Scientist: The target is a metallopeptidase family protein from Planctomycetota, possibly a single domain of it: MSEQWSARMRERFDKIVESVLAELPKSIHALLEESPLIVEDFPSDDFMRSLDMDPQNEDLCGLHSGSAITERSVSASGELPETIQIFRRGILDAAGGWDATTDEDGEPMGGESAVEREIRITILHEIGHHFGLSEEDLDRLGYG

The starting nanobody, numbered sequentially along its chain, is: EVQLVESGGGLVQAGGSLRLSCVASGIIFGLVFMAWYRQPPGNERDWVATIFGDNTEYADSVKGRFTVSRDNAKNTLYLQMNSLEPEDTATYYCWDALDPIWGQGTLVTVSS

In silico complex, binder last:
């Protein structure tokens, strides 16, 4: 398996991201103008280590950084830039890749629909953090 | 797997009120990301309102008049529409972000 990404591979993924974003309400588009969604292949090793994660054995689908809207209550709102990121490798691994197949238990995995669903779950998960939802809240709602 | 069925539409006089219901079936309930849209006759679908967790947002044209709410025990999303105006005439649809499908909609006609 290669971690190298071609422009064609990124374009395929990114078109799905654009389609998912286009379906979201206008108020979310306004959010994303102030806190853009950044799509990257994967986080840097240094960043992974700063989260106490092992970049050799772990992966990350998405990341919400900075203050959630519910945490911005003092006189100087927006002092920490809020960013929302999603990571192509982590999402593809979680979805099971581009080729539809089955796992060891006979459950469907992989394929373009699975990738789209994982992209959607990841985006909604990170937007949920903007609105102050916890990891437990998001897991309970199926956004985990 | 997810199905959305809107109801509660009808004919109402300007200034009147209606409450629309969207009954959802499937695995996605609780603090979901759902929205109401409307399609005026001969026009595109327009966003009306969104609920995500405890957060709600409204289009400027309905703010203060419409309220979205949810009853998780009944798997139902509501749209309370007050002070209705003829320009609110449309087919109203609910929408789910996680499994984005549309129901058949429910027609609201506001007479002047």
């Amino acid at each position: 398996m290669s971690e190298q990404w071609s422009a064609r591979m990124r374009e395929r993924f990114d078109k799905i991201v654009e389609s998912v974003l286009a379906e979201l309400p206008k108020s979310i588009h306004a959010l994303l103008e102030e806190s853009p969604l950044i799509v990257e292949d994967f986080p840097s090793d240094d960043f992974m280590r700063s989260l106490d994660m092992d970049p050799q054995n772990e992966d990350l689908c998405g990341l919400h950084s900075g203050s959630a809207i519910t945490e911005r209550s003092v006189s100087a709102s927006g002092e920490l830039p809020e960013t929302i990121q999603i990571f192509r490798r982590g999402i593809l691994d979680a979805a099971g890749g581009w080729d539809a197949t089955t796992d060891e238990d006979g459950e469907p995995m992989g394929g373009e629909s699975a990738v789209e669903r994982e992209i959607r779950i990841t985006i909604l998960h990170e937007i949920g953090h903007h609105f102050g939802l916890s990891e437990e809240d998001l897991d309970r709602l199926g956004y985990g | 797997e997810v199905q959305l069925v809107e109801s509660g539409g009808g004919l109402v006089q300007a200034g009147g009120s209606l409450r629309l219901s969207c009954v959802a079936s499937g695995i996605i309930f609780g603090l979901v990301f759902m929205a109401w849209y409307r399609q005026p006759p001969g026009n595109e679908r327009d966003w009306v309102a969104t609920i995500f967790g405890d957060n709600t947002e409204y289009a400027d044209s309905v703010k203060g008049r419409f309220t979205v709410s949810r009853d998780n025990a009944k798997n139902t999303l509501y749209l309370q529409m007050n002070s209705l105006e003829p320009e609110d005439t449309a087919t109203y649809y609910c929408w789910d972000a996680l499994d984005p499908i549309w129901g058949q909609g429910t027609l609201v006609t506001v007479s002047s």

Colleague: All structures and effects of sequence changes here are computed predictions, not measurements.

Scientist: The first step takes the nanobody's glycine 30 to aspartate in CDR1 and glutamate 57 to arginine in CDR2. Gly30 grazes target Leu141, and Glu57 rests against target Ser27. What happens?

Colleague: The pair is predicted to destabilize the complex severely, leaving no reliable pose. Both swaps alter charge, but their effects can't be separated.

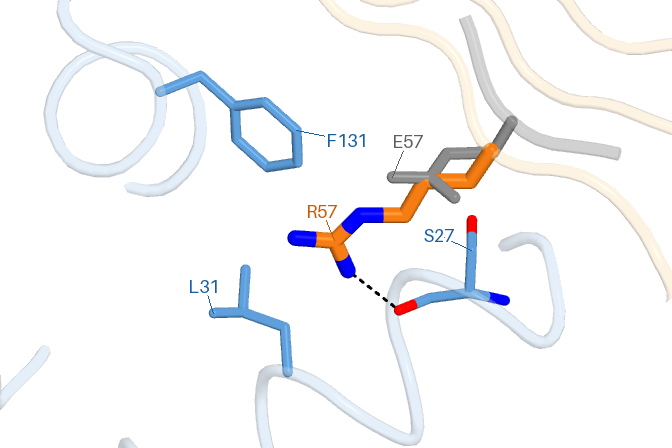
Glutamate 57 to arginine near target Ser27, Leu31 and Phe131, with the old side chain gray, the new one orange and target residues blue. Here and below, any dashes link polar atoms that lie close in one sampled model; the text goes by what most predictions agree on, which may be fewer bonds.

Scientist: What about threonine 50 to isoleucine? This CDR2 residue lies against target Pro25.

Colleague: Predicted affinity is far lower, and the placement becomes uncertain. The site may need threonine's hydroxyl, or lack room for an extra carbon.

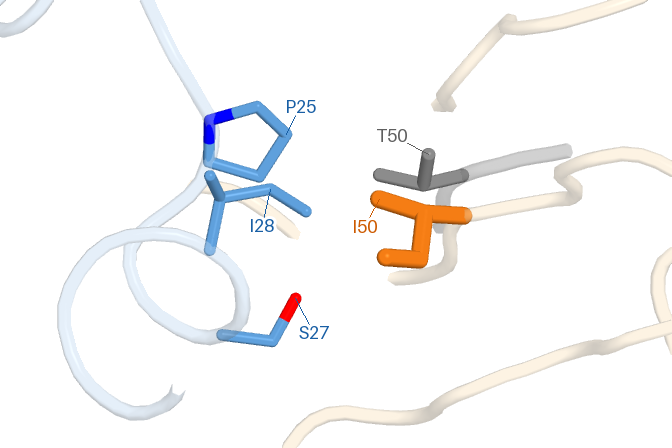
Threonine 50 to isoleucine, with target Pro25, Ser27 and Ile28.

Scientist: Also in CDR2, Asn55 touches target Phe131. Asparagine 55 to valine?

Colleague: That is predicted to be tolerated, with no real gain, so the starting design remains the incumbent. Valine meets the same ring, suggesting that this contact doesn't require an amide.

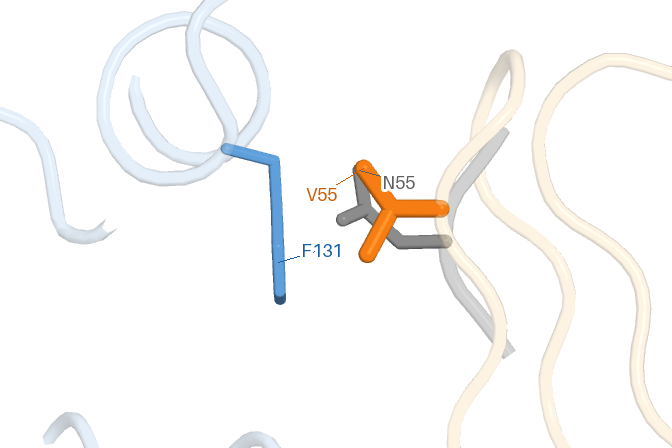
Asparagine 55 to valine, beside target Phe131.

Scientist: Phe52, in the same loop, nestles against target Ile127, Gly128, Phe131 and Leu133. How does phenylalanine 52 to asparagine fare?

Colleague: It is predicted to be very damaging, and no dependable pose emerges. A small polar group probably can't cover that nonpolar patch as a ring does.

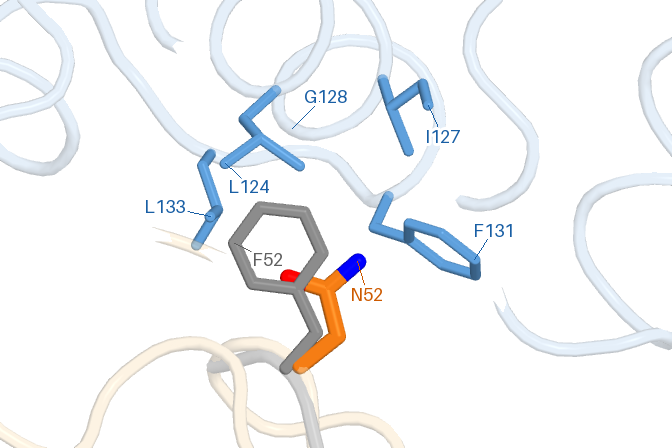
Phenylalanine 52 to asparagine, overlaid on the earlier pose, with target Leu124, Ile127, Gly128, Phe131 and Leu133.

Scientist: In CDR3, Leu98 contacts target Ile121 and Tyr143. And leucine 98 to tyrosine?

Colleague: Predicted affinity decreases. Tyrosine packs against target Leu124 and Tyr143 and hydrogen bonds to the latter, but loses Ile121. A flat ring may fit here less well than branched leucine, despite the added bond.

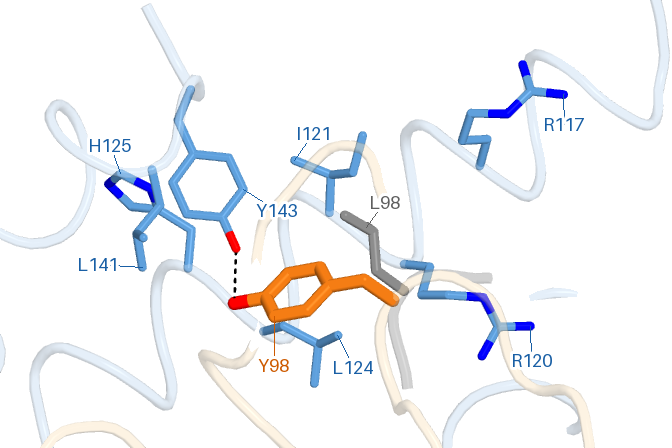
Leucine 98 to tyrosine, with target Arg117, Arg120, Ile121, Leu124, His125, Leu141 and Tyr143.

Scientist: Next is proline 100 to alanine, where CDR3 leans on target Arg120.

Colleague: A large drop in affinity is predicted, with no trustworthy arrangement of the partners. Proline restricts the backbone, so it may hold the loop in shape as well as supplying a contact.

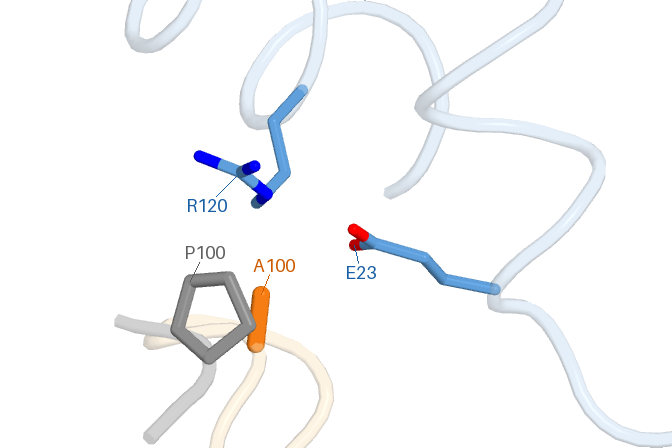
Proline 100 to alanine, with target Glu23 and Arg120.

Scientist: Trp95 in CDR3 covers target Glu23, Leu24 and Pro25. What does tryptophan 95 to lysine do?

Colleague: It is predicted to destabilize the complex greatly, and the pose is unresolved. Lysine could in principle pair with that glutamate, but its flexible chain likely can't replace the broad indole face.

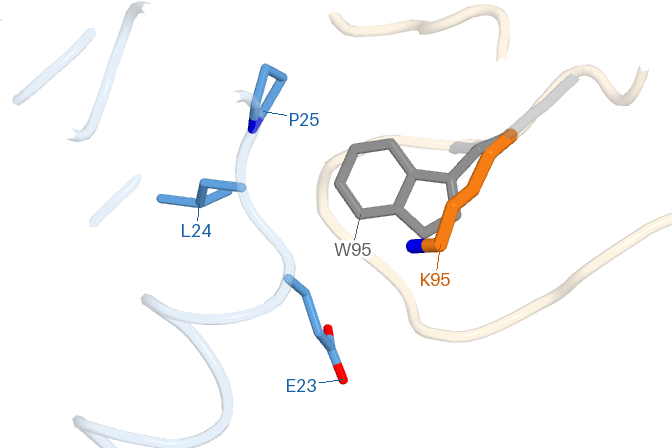
Tryptophan 95 to lysine, overlaid on the earlier pose, with target Glu23, Leu24 and Pro25.

Scientist: And tryptophan 95 to asparagine, against those same target residues?

Colleague: Predicted affinity is again far below the incumbent's, without a credible pose. Asparagine is neutral, which points to lost packing surface more than to lysine's charge.

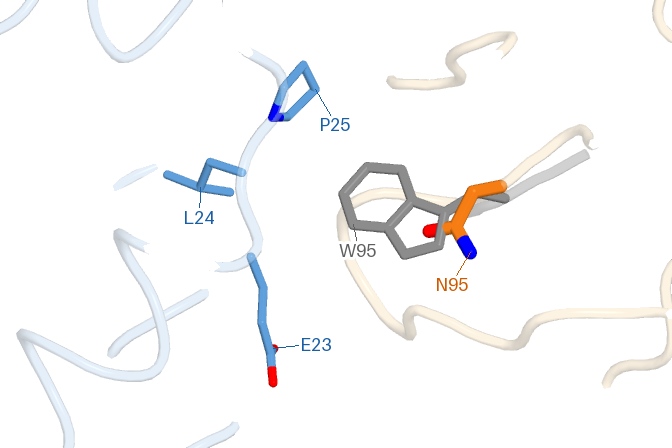
Tryptophan 95 to asparagine, with target Glu23, Leu24 and Pro25.

Scientist: Back at the contact with target Arg120, what of proline 100 to glutamine?

Colleague: That swap is predicted to be highly damaging, and the docking is uncertain. A long polar side chain substitutes no better than a short nonpolar one, consistent with a role for proline's rigid ring.

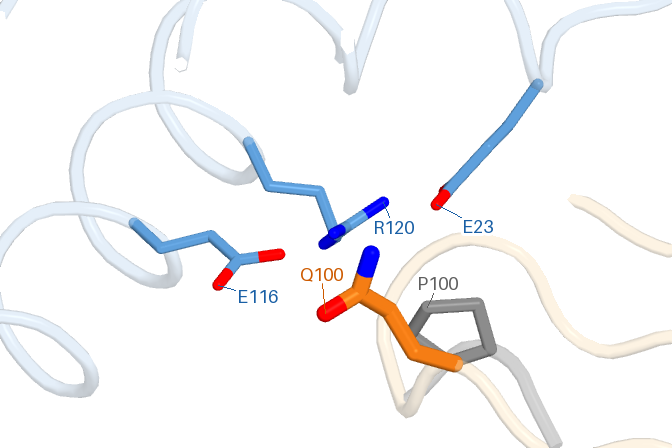
Proline 100 to glutamine, overlaid on the earlier pose, with target Glu23, Glu116 and Arg120.

Scientist: This step combines phenylalanine 52 to tryptophan with asparagine 55 to glutamine. Both old residues touch target Phe131, and Phe52 also meets target Ile127, Gly128 and Leu133.

Colleague: Predicted affinity is lower, with no firm placement. Both side chains grow and might crowd their shared patch, though neither can be blamed alone.

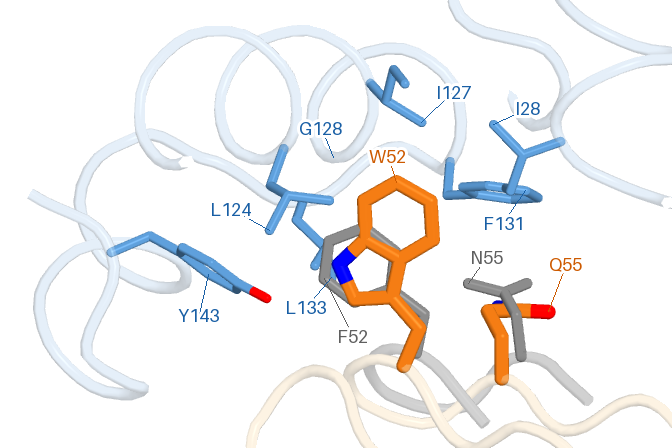
Phenylalanine 52 to tryptophan and asparagine 55 to glutamine, with target Ile28, Leu124, Ile127, Gly128, Phe131, Leu133 and Tyr143.

Scientist: How about tryptophan 95 to tyrosine, over target Glu23, Leu24 and Pro25?

Colleague: Predicted affinity decreases sharply, and the pose is again unreliable. An aromatic ring alone seems insufficient; tryptophan's particular size and shape probably matter.

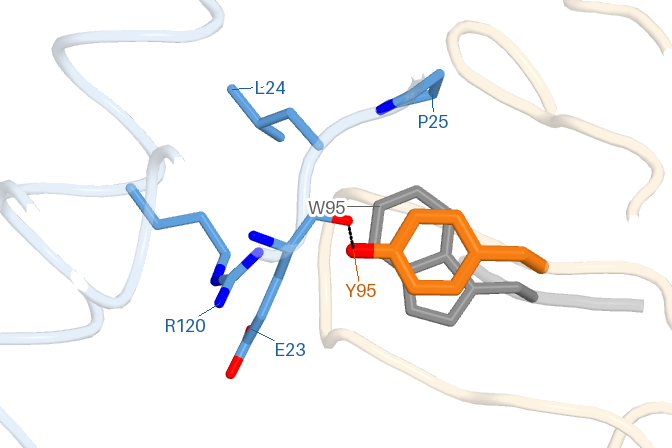
Tryptophan 95 to tyrosine, with target Glu23, Leu24, Pro25 and Arg120.

Scientist: Now phenylalanine 29 to glycine in CDR1, together with phenylalanine 52 to tyrosine. Phe29 only brushes target Leu141, while Phe52 sits on the patch from target Ile127 to Leu133.

Colleague: The pair is predicted to stabilize the complex, and this design becomes the incumbent. Gly29 skims target Arg140 and Leu141. Tyr52 keeps the ring's contacts, adds target Tyr143, and hydrogen bonds to the target backbone at Leu124 and Gly128. Polar anchoring with intact packing is a plausible explanation, but the glycine may contribute too.

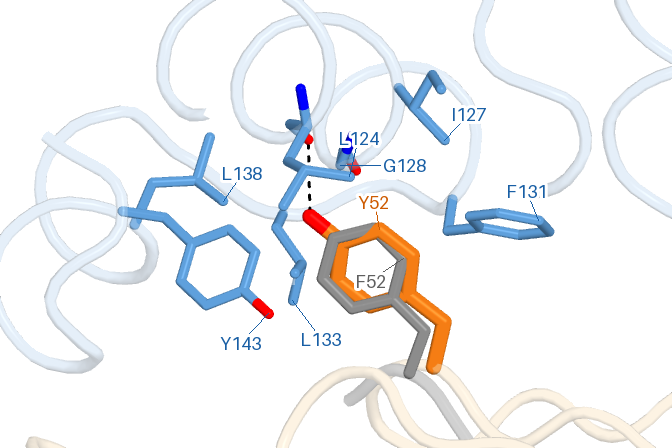
Phenylalanine 52 to tyrosine, with target Leu124, Ile127, Gly128, Phe131, Leu133, Leu138 and Tyr143.

Scientist: On that incumbent, take phenylalanine 33 to asparagine and leucine 98 to tryptophan. Phe33, in CDR1, touches target Pro25, Ile28, Leu124 and Tyr143; Leu98 touches target Ile121, Leu124 and Tyr143.

Colleague: Together they are predicted to be severely damaging, and no convincing pose remains. One removes a central ring and the other adds bulk nearby, so either could be responsible.

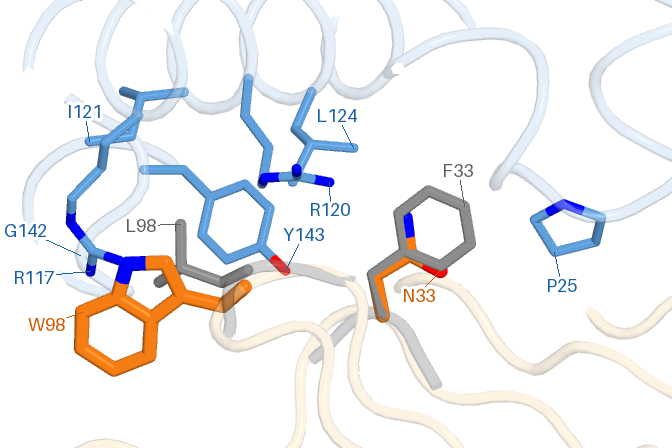
Leucine 98 to tryptophan and phenylalanine 33 to asparagine, overlaid on the earlier pose, with target Pro25, Arg117, Arg120, Ile121, Leu124, Gly142 and Tyr143.

Scientist: What about leucine 98 to phenylalanine alone, starting from those same leucine contacts?

Colleague: Predicted affinity is much lower. The ring meets target Leu124 and Leu141 but loses Ile121 and Tyr143. Elsewhere, the nanobody's Tyr52 loses target Tyr143, its Asn55 loses target Phe131, and its Arg70 approaches the similarly charged target Arg140. The ring seems to shift the wider interface.

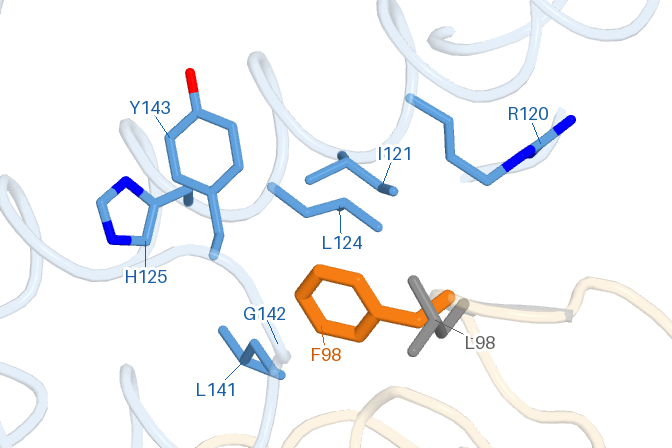
Leucine 98 to phenylalanine, with target Arg120, Ile121, Leu124, His125, Leu141, Gly142 and Tyr143.

Scientist: Tyr52 bonds to the target backbone and packs around target Phe131. What follows from tyrosine 52 to glutamate?

Colleague: The swap is predicted to destabilize the complex strongly, leaving its geometry in doubt. Glutamate removes the ring and would put a charge on a largely nonpolar surface, which is probably costly.

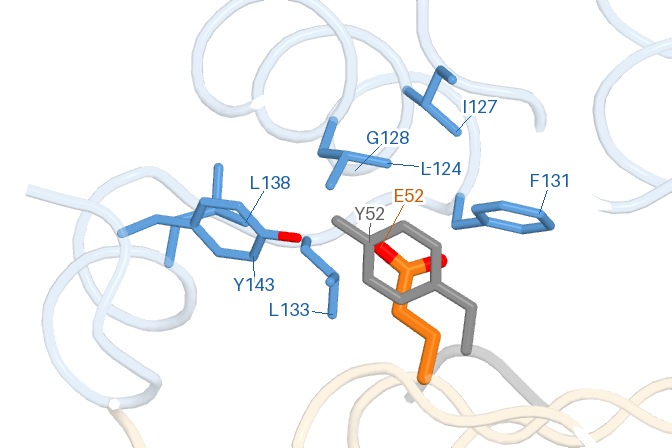
Tyrosine 52 to glutamate, with target Leu124, Ile127, Gly128, Phe131, Leu133, Leu138 and Tyr143.

Scientist: In CDR1, Val32 rests on target Leu141 and Tyr143. Valine 32 to leucine?

Colleague: Predicted affinity increases, making this the new incumbent. Leucine retains both contacts and reaches target Leu133, likely filling spare nonpolar space.

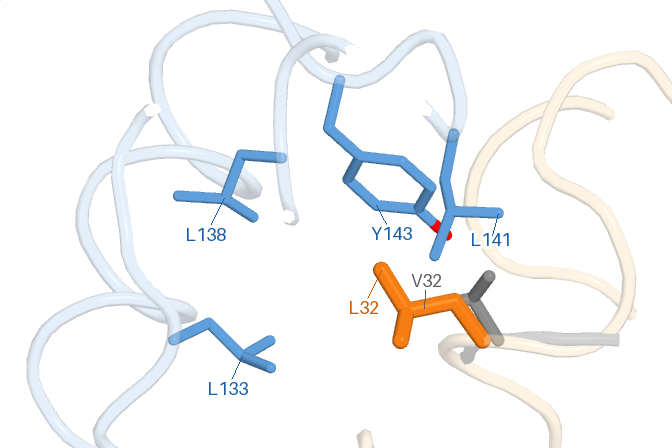
Valine 32 to leucine, with target Leu133, Leu138, Leu141 and Tyr143.

Scientist: Asp99 in CDR3 forms a salt bridge with target Arg117. What about aspartate 99 to glutamate?

Colleague: It is predicted to be advantageous, and it is carried forward. The salt bridge gives way to a backbone hydrogen bond with Arg117. The nanobody's Ala97 gains a backbone hydrogen bond with target Arg120, and its Phe33 now touches target Leu24. The longer side chain may let the loop settle differently.

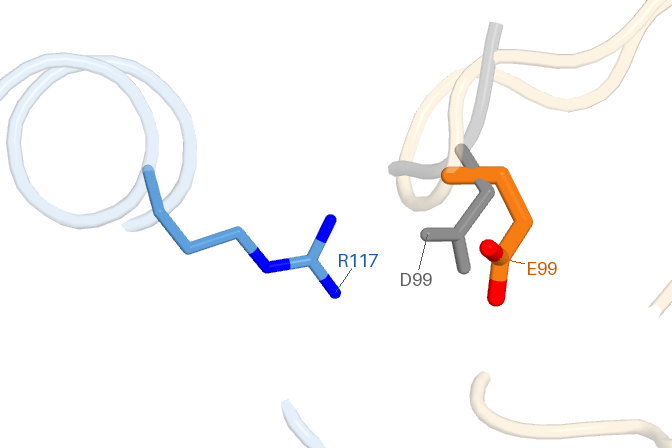
Aspartate 99 to glutamate, beside target Arg117.

Scientist: Which design is best overall?

Colleague: That last one, carrying Gly29, Leu32, Tyr52 and Glu99. Its predicted affinity is far higher than the starting design's, and its interface is modelled with confidence.

Its sequence is: EVQLVESGGGLVQAGGSLRLSCVASGIIGGLLFMAWYRQPPGNERDWVATIYGDNTEYADSVKGRFTVSRDNAKNTLYLQMNSLEPEDTATYYCWDALEPIWGQGTLVTVSS

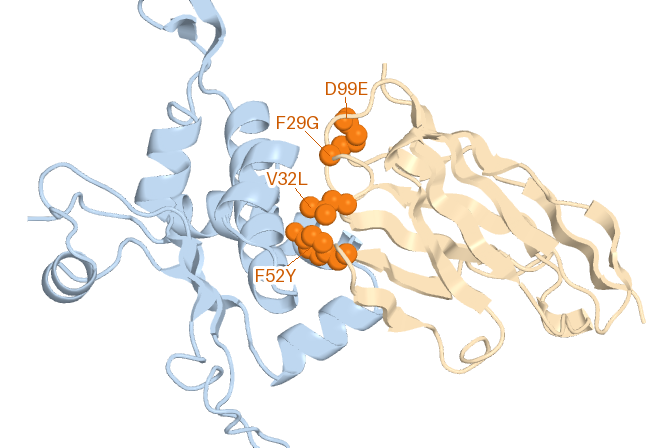
The whole final complex, with the target pale blue, the nanobody pale orange and the side chains that differ from the start as orange spheres.

Scientist: So what does this target want from a binder?

Colleague: The predictions favor close nonpolar packing supported by backbone hydrogen bonds. Around target Pro25, they favor tryptophan at nanobody position 95 and threonine at 50, which in the final model hydrogen bonds to target Ser27. The nanobody's Phe33 spans target Pro25 to Tyr143, though its importance isn't isolated. The patch around target Phe131 suits a ring at 52, with tyrosine in the best design, while neighboring position 55 accepts asparagine or valine. Leucine at 32 covers target Leu133, Leu141 and Tyr143. Beside target Arg117 and Arg120, the preferred CDR3 run is Leu98, Glu99 and Pro100.

On the nanobody, the predictions argue against aromatic rings at 98, small polar or acidic residues at 52, isoleucine at 50, and giving up Trp95 or Pro100.